User: The target is an FCP1 homology domain-containing protein from Spirochaetia, and the sequence may be only one domain of it. The binder is an 89-residue minibinder.
Target sequence: MKLVFDMDNTLSDDFGNKLRPGIKPLLERLKKEGHSLILWTNSGRARAIEILKRNELYEFFDTRIYREDYDPENKKLMKDISLIQADILIDDDPAEIAFNQKNKQKAILVKAYRGKEVETDEEETLKIYKAIQKVNKPFWLF
Starting binder: SEKLKEEIKNKTIEEIVELFKELVEEVKGTGDEKKFLREFVKALLEKFKDNEGIYKVIFLIAQYLSSSKGKKIYEQLKEVLKEFGDLAR

Structure prediction before any mutation:
């Protein structure tokens, strides 16, 4: 599948200083399973590239979409994943999730990561993986 | 078509988007909107070898079409994109 990930509060905290616990192993596993990974961020190109490279995330993504690419006039345009034939959006912004779901696209709302490493009994990355597997291999296909 | 492919061959992304705006206004209301969109996407696939160029054009033309006057054509663009396989080829 073609999987779209947000950057801020999805992969990293607000400032790109800490990564969501388990996020790199998740991305590695998804690539090994044959998924195409796309970064789609409302962050500016220069900021996003710096954060991705500083955290060794840059090379995980086959395609990277920055604010300047889809919203050059900064009109707060929504991430319409149908425009890139993507299968799932993974994002912490409820508005982006609702927009894509209304557009009949699969979208997984994640808890915004703010730099705290223990927020639930269950890791959010495990929840993300299970949700992706549910879309990828629906139980009724087995 | 071959004419459209040849016309965009030496154009920048910005020039291709301006061409789209001109042609889509000519085709609006004729009933040939989906046919035009198919030929335009085919021409983009021939022009660009990577996803970054194609997606930039698609985002900019979608922004143009997102107005109330272009909303029908915006939805037709999404339908046309579903007809194509992965544009990443």
């Amino acid at each position: 599948m073609k999987l779209v990930f947000d950057m801020d509060n999805t992969l990293s905290d607000d400032f790109g200083n800490k990564l969501r616990p388990g996020i790199k192993p998740l991305l590695e596993r998804l690539k090994k399973e044959g998924h195409s990974l796309i970064l789609w961020t409302n962050s500016g190109r220069a900021r996003a590239i710096e954060i991705l490279k500083r955290n060794e995330l840059y090379e995980f993504f086959d395609t990277r979409i920055y604010r300047e690419d889809y919203d050059p006039e900064n009109k707060k345009l929504m991430k319409d994943i149908s425009l890139i034939q993507a299968d799932i959006l993974i994002d912490d912004d409820p508005a982006e999730i609702a927009f894509n779901q209304k557009n009949k696209q699969k979208a997984i709302l994640v808890k915004a990561y703010r730099g705290k490493e223990v927020e639930t009994d269950e890791e959010e990355t495990l929840k993300i993986y299970k949700a992706i597997q549910k879309v990828n291999k629906p139980f009724w296909l087995f | 078509s071959e004419k459209l492919k040849e016309e965009i061959k030496n154009k920048t992304i910005e020039e291709i988007v301006e061409l789209f705006k001109e042609l889509v206004e000519e085709v609006k209301g004729t009933g040939d909107e989906k046919k035009f969109l198919r030929e335009f996407v085919k021409a983009l696939l021939e022009k660009f070898k990577d996803n970054e160029g194609i997606y930039k054009v698609i985002f900019l033309i979608a922004q143009y079409l997102s107005s109330s006057k272009g909303k029908k054509i915006y939805e037709q663009l999404k339908e046309v994109l579903k007809e194509f396989g992965d544009l990443a080829r």
What does the target's site look like, and how does the binder sit on it?

Reply: The site mixes greasy and charged surface. The target's W40, I65, L83 and I84 offer hydrophobic contact, D69 and D80 carry negative charge, and K2 carries positive charge. The binder meets it mainly with helices 4 and 5. Binder F59 reaches W40, I65, D69, Y70, L83 and I84, while binder Y55 packs on T63 and I84. Every structure and every effect described here is computed; nothing has been measured. "The reference" means the best design so far, at first the starting binder.

User: Take K78N with L81H, both in helix 5. What happens?

Reply: In the reference, K78 forms a salt bridge with the target's D80 and a hydrogen bond to N103. L81 packs on L83, and its backbone hydrogen-bonds to Q85. The double replacement is predicted to bind more weakly, so the reference stays. Neither new side chain is placed with confidence. A likely reason is that asparagine has no charge to offer D80, though the pair can't be separated.

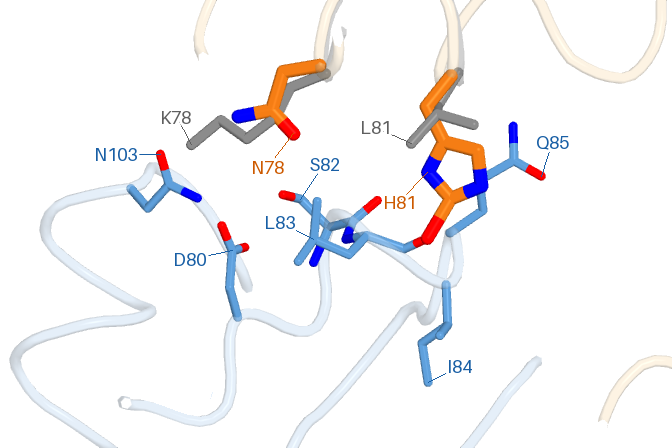
Close-up of K78N and L81H, with old side chains in gray, new ones in orange and the target's D80, S82, L83, I84, Q85 and N103 in blue. In every panel, a dashed line is a polar contact in that particular model; the discussion ignores those that don't recur across predictions.

User: What about F59V together with L81F?

Reply: F59, in helix 4, has the broadest hydrophobic contact in the binder, and L81 packs on the target's L83. Together these replacements are predicted to diminish binding, and the reference is unchanged. The model gives no reliable position for V59 or F81. Valine is much smaller than phenylalanine, so it may fill the space by W40 and I65 poorly.

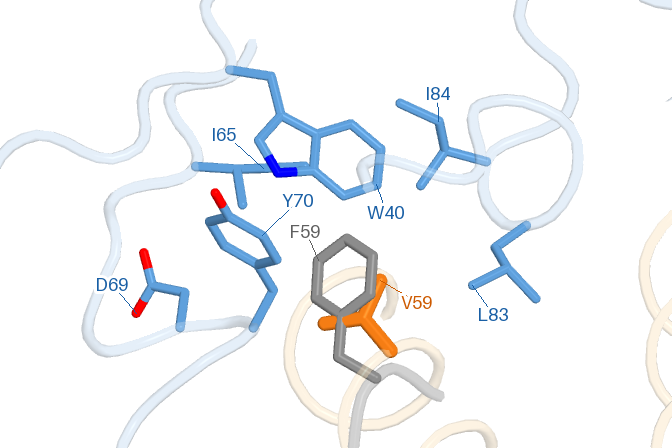
Close-up of F59V, with the target's W40, I65, D69, Y70, L83 and I84.

User: And I58V with A62M, both in helix 4?

Reply: I58 and A62 both pack on the target's L83. This design is predicted to bind more weakly than the reference, which is kept. Since neither new side chain has a dependable placement, the contacts don't explain the result. One possibility is that L83 is already closely covered, leaving little room for a long methionine.

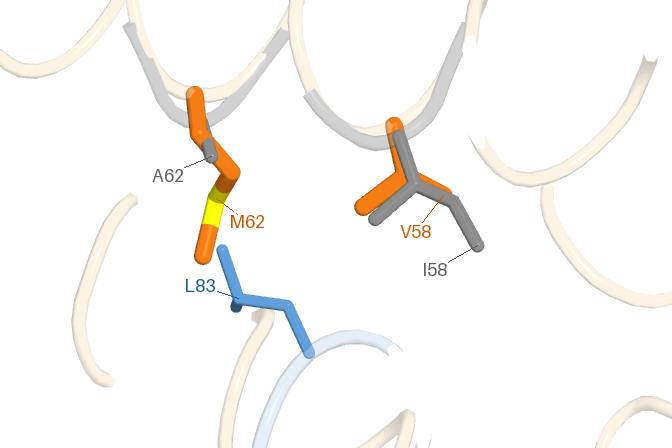
Close-up of I58V and A62M beside the target's L83.

User: Next, I58Y with L81H. Does L83 tolerate those?

Reply: Both old residues are greasy side chains packed on L83, and the backbone of L81 also bonds to Q85. The prediction is again weaker binding, and the reference stands. Y58 and H81 are both left without a trustworthy pose. Both replacements bring polar groups to a hydrophobic contact, which may be the cost.

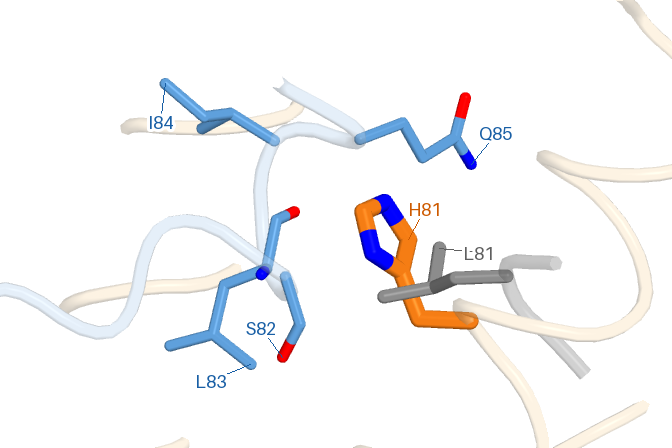
Close-up of L81H, with the target's S82, L83, I84 and Q85.

User: Now F59L with L87R. L87 is in the loop at the end of the chain.

Reply: F59 covers the greasy patch from W40 to I84. L87 packs on the target's Q85 and bonds to it through its backbone. This design is predicted to bind much more tightly, and it becomes the reference. L59 keeps every contact of F59 except D69, while R87 finds no steady partner. Elsewhere, E52 now packs on T63, K56 forms a salt bridge with D69, and L60 packs on D69; Y55 loses a hydrogen bond to the backbone of I84. Leucine may suit the patch by staying greasy with less bulk, but the two replacements came together.

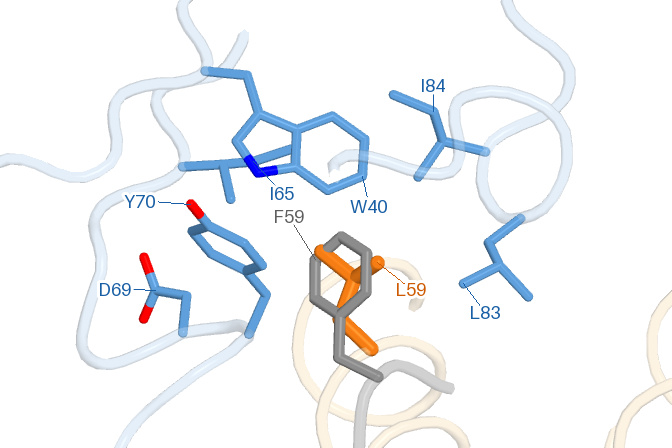
Close-up of F59L, with the target's W40, I65, D69, Y70, L83 and I84.

User: From that reference, what do Y55L and I58W do?

Reply: Y55 hydrogen-bonds to the target's K2 and packs on T63 and I84, and I58 packs on L83. The pair is predicted to bind much more weakly, so neither is carried forward. No convincing position emerges for L55 or W58. Leucine can't make the tyrosine's hydrogen bond to K2, which is one plausible part of the loss.

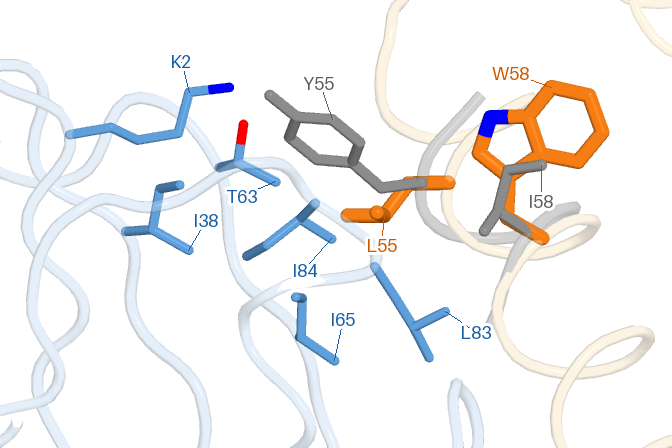
Close-up of Y55L and I58W, with the target's K2, I38, T63, I65, L83 and I84.

User: How about Y55N with Y74I?

Reply: Y55 has the K2, T63 and I84 contacts just described. Y74, in helix 5, hydrogen-bonds to D80 and packs on L83. Binding is predicted to fall sharply, and the reference holds. N55 keeps only I84, and I74 is left with a faint touch on L83. K78 also loses its bond to N103, and L81 its packing on L83. Isoleucine has no polar group for D80, and asparagine is smaller than tyrosine; either could contribute.

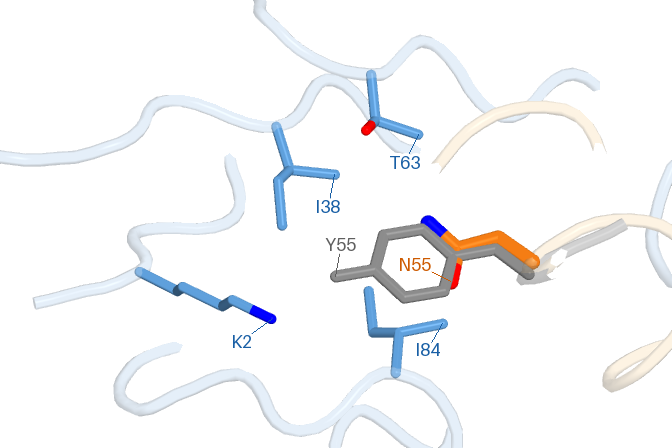
Close-up of Y55N, with the target's K2, I38, T63 and I84.

User: What if Y55N comes with K56D instead?

Reply: K56 bridges to the target's D69 and packs on it, although it also sits near R45, which has the same charge. The design is predicted to bind far more weakly, and the reference remains. Neither new residue settles into a clear pose. Aspartate would put a negative charge where D69 is already negative, a likely penalty alongside the loss of Y55.

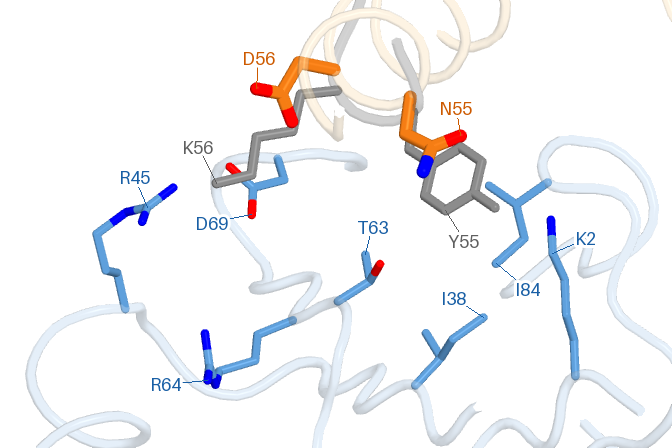
Close-up of Y55N and K56D, with the target's K2, I38, R45, T63, R64, D69 and I84.

User: Try Y55E with K78L.

Reply: Y55 bonds to K2 and packs on T63 and I84. K78 has its salt bridge with D80, its hydrogen bond to N103 and some packing on L83. These replacements are predicted to diminish binding severely, and the reference is retained. The model can't place E55 or L78 with confidence. Leucine removes the positive charge facing D80, which probably hurts. Glutamate could in principle attract K2, but any such gain doesn't rescue the pair.

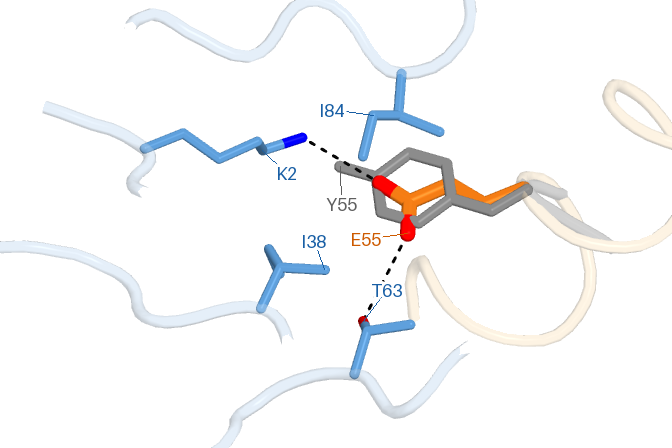
Close-up of Y55E, with the target's K2, I38, T63 and I84.

User: And Y55N with K56W?

Reply: The same two reference residues are at stake: Y55 at K2, T63 and I84, and K56 at D69. Binding is predicted to be much weaker, with no change of reference. Both new side chains are poorly defined. Tryptophan is large but uncharged, so it can't replace the salt bridge to D69, a probable share of the loss.

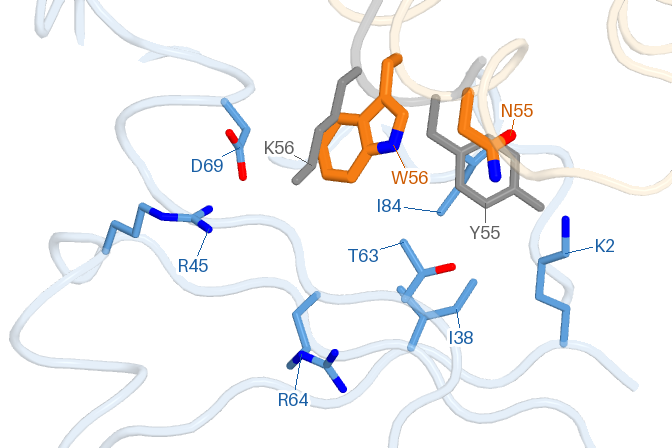
Close-up of Y55N and K56W, with the target's K2, I38, R45, T63, R64, D69 and I84.

User: What of E52A with L59M?

Reply: E52 packs on the target's T63, and L59 covers W40, I65, Y70, L83 and I84. This design is predicted to bind much more weakly, so L59 and E52 stay. Neither new residue has a firm placement, and the contacts don't say which matters more. Alanine's short side chain may simply reach T63 less well.

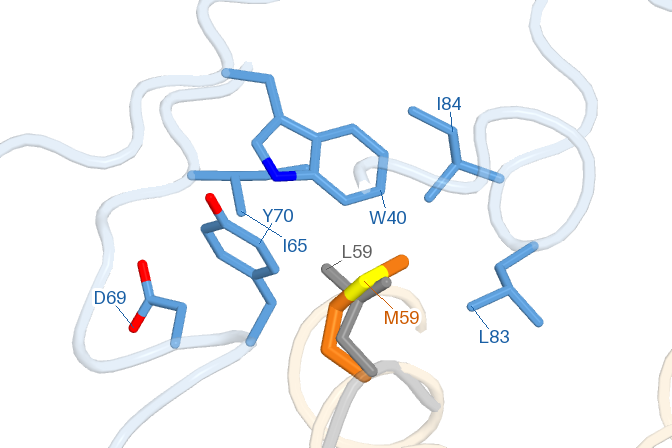
Close-up of L59M, with the target's W40, I65, D69, Y70, L83 and I84.

User: Consider Y55W with L60R.

Reply: Y55 makes its usual contacts with K2, T63 and I84, and L60 packs on the target's D69 and P72. The pair is predicted to diminish binding, and the reference is kept. W55 holds on to I84 but loses K2 and T63, while R60 packs on P72 alone. Tryptophan keeps the aromatic bulk but not the hydrogen bond to K2, a possible cause.

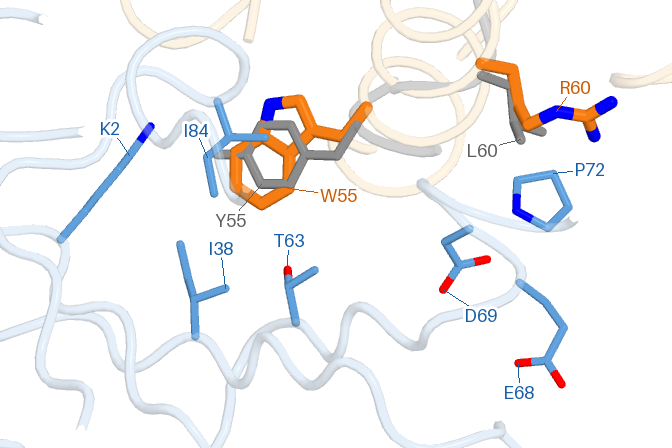
Close-up of Y55W and L60R, with the target's K2, I38, T63, E68, D69, P72 and I84.

User: Does E52K with A62P work?

Reply: E52 packs on T63, and A62 on L83. Binding is predicted to drop steeply, leaving the reference in place. Neither K52 nor P62 is confidently positioned. Proline tends to disrupt a helix, and position 62 lies within helix 4, so that is a reasonable suspect.

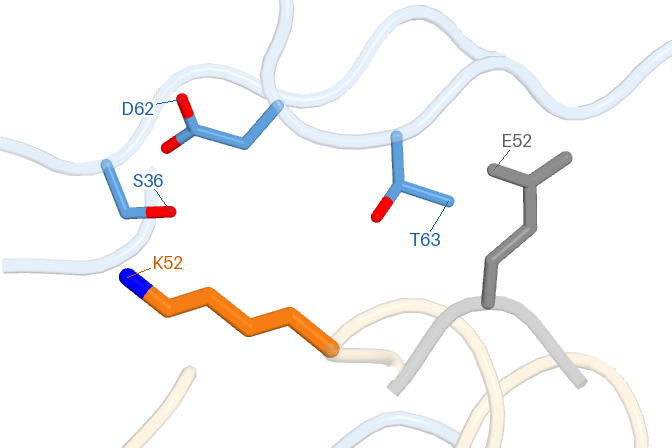
Close-up of E52K, laid onto the earlier design's pose, with the target's S36, D62 and T63.

User: Here is L60R again, this time with S67M.

Reply: L60 packs on D69 and P72, and S67 has no steady contact with the target. This design is predicted to bind more tightly and becomes the reference. R60 only grazes E68, D69 and P72, while M67 packs on K75. K56 gains a hydrogen bond to the backbone of R64, and L59 loses I84. An arginine near acidic E68 and D69 is favorable in charge, and methionine adds reach, but their shares are unknown.

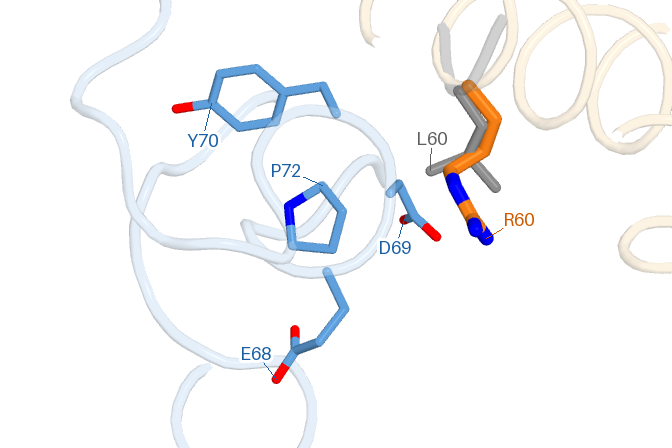
Close-up of L60R, with the target's E68, D69, Y70 and P72.

User: What about E52I with F84W?

Reply: E52 packs on T63, and F84, in helix 5, has no steady target contact. The prediction is much weaker binding, so the reference stays. I52 only brushes D62 and T63, although W84 packs on Q85. Y55 gains hydrogen bonds to Q85 and the backbone of I84 but loses T63; L59 regains I84, and K78 loses L83. With contacts both gained and lost, the size of the drop isn't clearly explained.

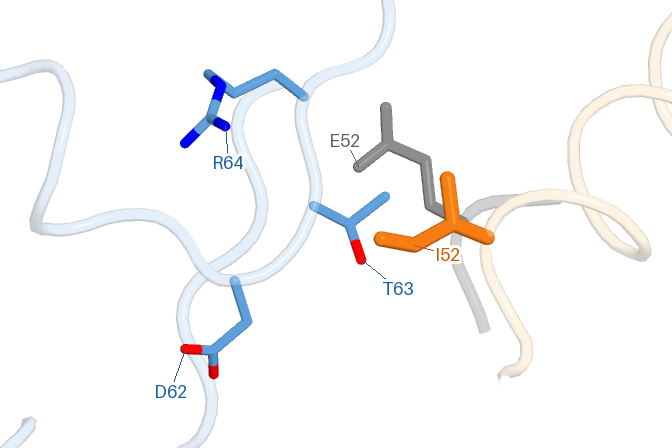
Close-up of E52I, with the target's D62, T63 and R64.

User: And the milder-looking E52D with K56R?

Reply: E52 packs on T63. K56 packs on D69, bridges to it, and hydrogen-bonds to the backbone of R64. The design is predicted to bind more weakly, and neither replacement is kept. D52 still packs on T63, and R56 keeps both its polar bonds but not its packing on D69. Binder R89 even gains a salt bridge with the target's D87, while Y55 loses T63. Keeping charge alone seems insufficient; the changed size may matter.

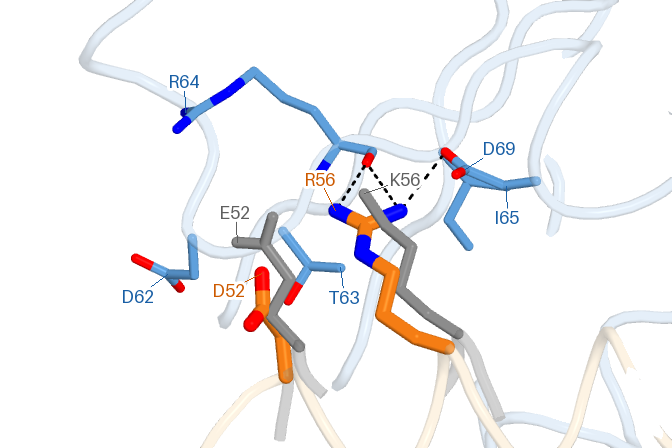
Close-up of E52D and K56R, with the target's D62, T63, R64, I65 and D69.

User: Now Q63A with S66R, both in helix 4.

Reply: Q63 packs on the target's P72 and L77, and S66 just reaches L77. Together they are predicted to boost binding, and this design is the new reference. A63 keeps P72, while R66 packs on L77 and hydrogen-bonds to the backbone of M78. M67 also picks up E73. The long arginine probably reaches what serine couldn't, though Q63A may contribute too.

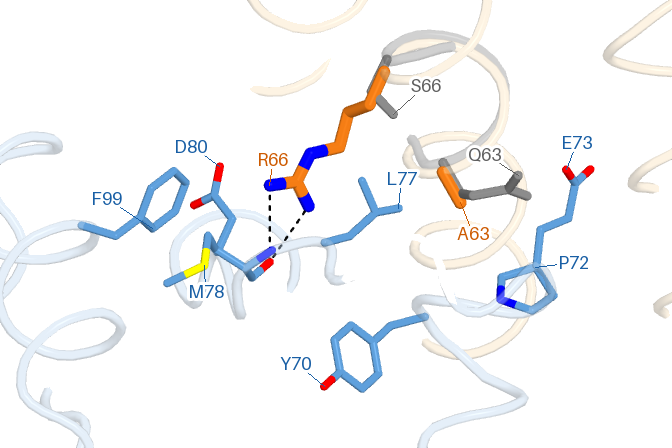
Close-up of Q63A and S66R, with the target's Y70, P72, E73, L77, M78, D80 and F99.

User: What about E26K with R89Q?

Reply: E26, in helix 2, and R89, at the chain's end, have no steady target contact. The predicted binding is essentially unchanged, so the reference stays. K26 and Q89 make no steady contact either, which fits the flat result.

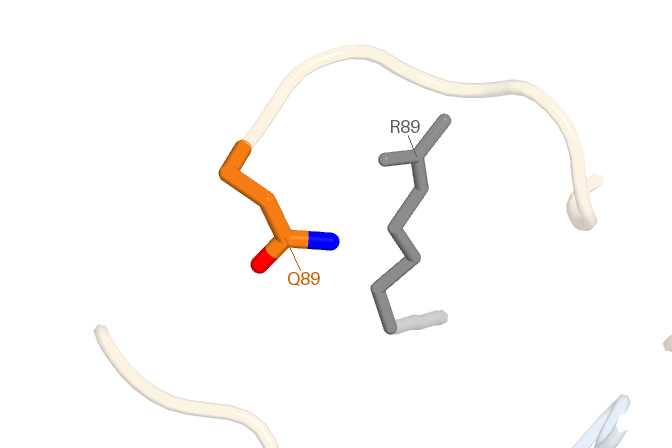
Close-up of R89Q, with the old binder laid onto the new pose and no target residue near enough to draw.

User: Which design is best overall, then?

Reply: The one with Q63A and S66R. It differs from the starting binder by F59L, L60R, Q63A, S66R, S67M and L87R, and is predicted to bind much more tightly.
Final binder: SEKLKEEIKNKTIEEIVELFKELVEEVKGTGDEKKFLREFVKALLEKFKDNEGIYKVILRIAAYLRMSKGKKIYEQLKEVLKEFGDRAR

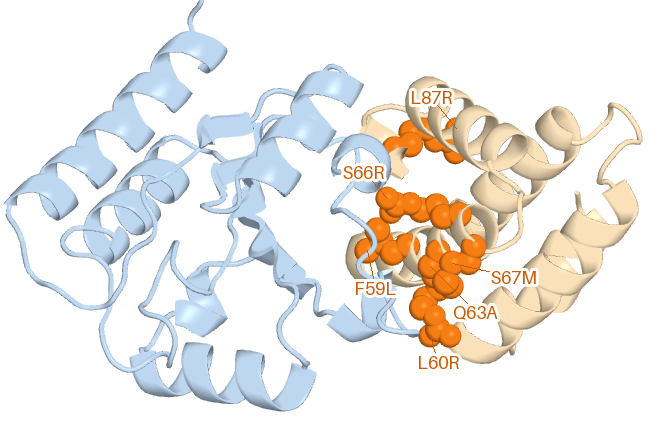
The whole final complex, target in pale blue and binder in pale orange, with side chains that differ from the start as orange spheres.

User: What does this target want from a binder?

Reply: The predictions favor a helix 4 that is greasy at its center and polar or charged around it. At 59, leucine is preferred for W40, I65, Y70 and L83; the designs with valine or methionine there fared worse. Positions 58, 62 and 81 favor keeping isoleucine, alanine and leucine against L83, and every design that changed them lost ground.

Y55 looks hard to replace: asparagine, leucine, glutamate and tryptophan all appeared in weaker designs, and none is shown keeping the bond to K2. Lysine is favored at 56, facing D69, and at 78, facing D80, with tyrosine at 74 also bonding to D80. E52 is best left alone, though its contact with T63 doesn't fully explain why.

Toward the end of helix 4, longer side chains are favored: arginine at 66 for L77 and M78, and methionine at 67 for E73 and K75. Arginine at 60 is less certain, since it appeared in one weaker and one stronger design. What to avoid is losing positive charge near D69 and D80, or putting polar groups against L83. Nearly all these replacements came in pairs, so each lesson about a single position remains an inference.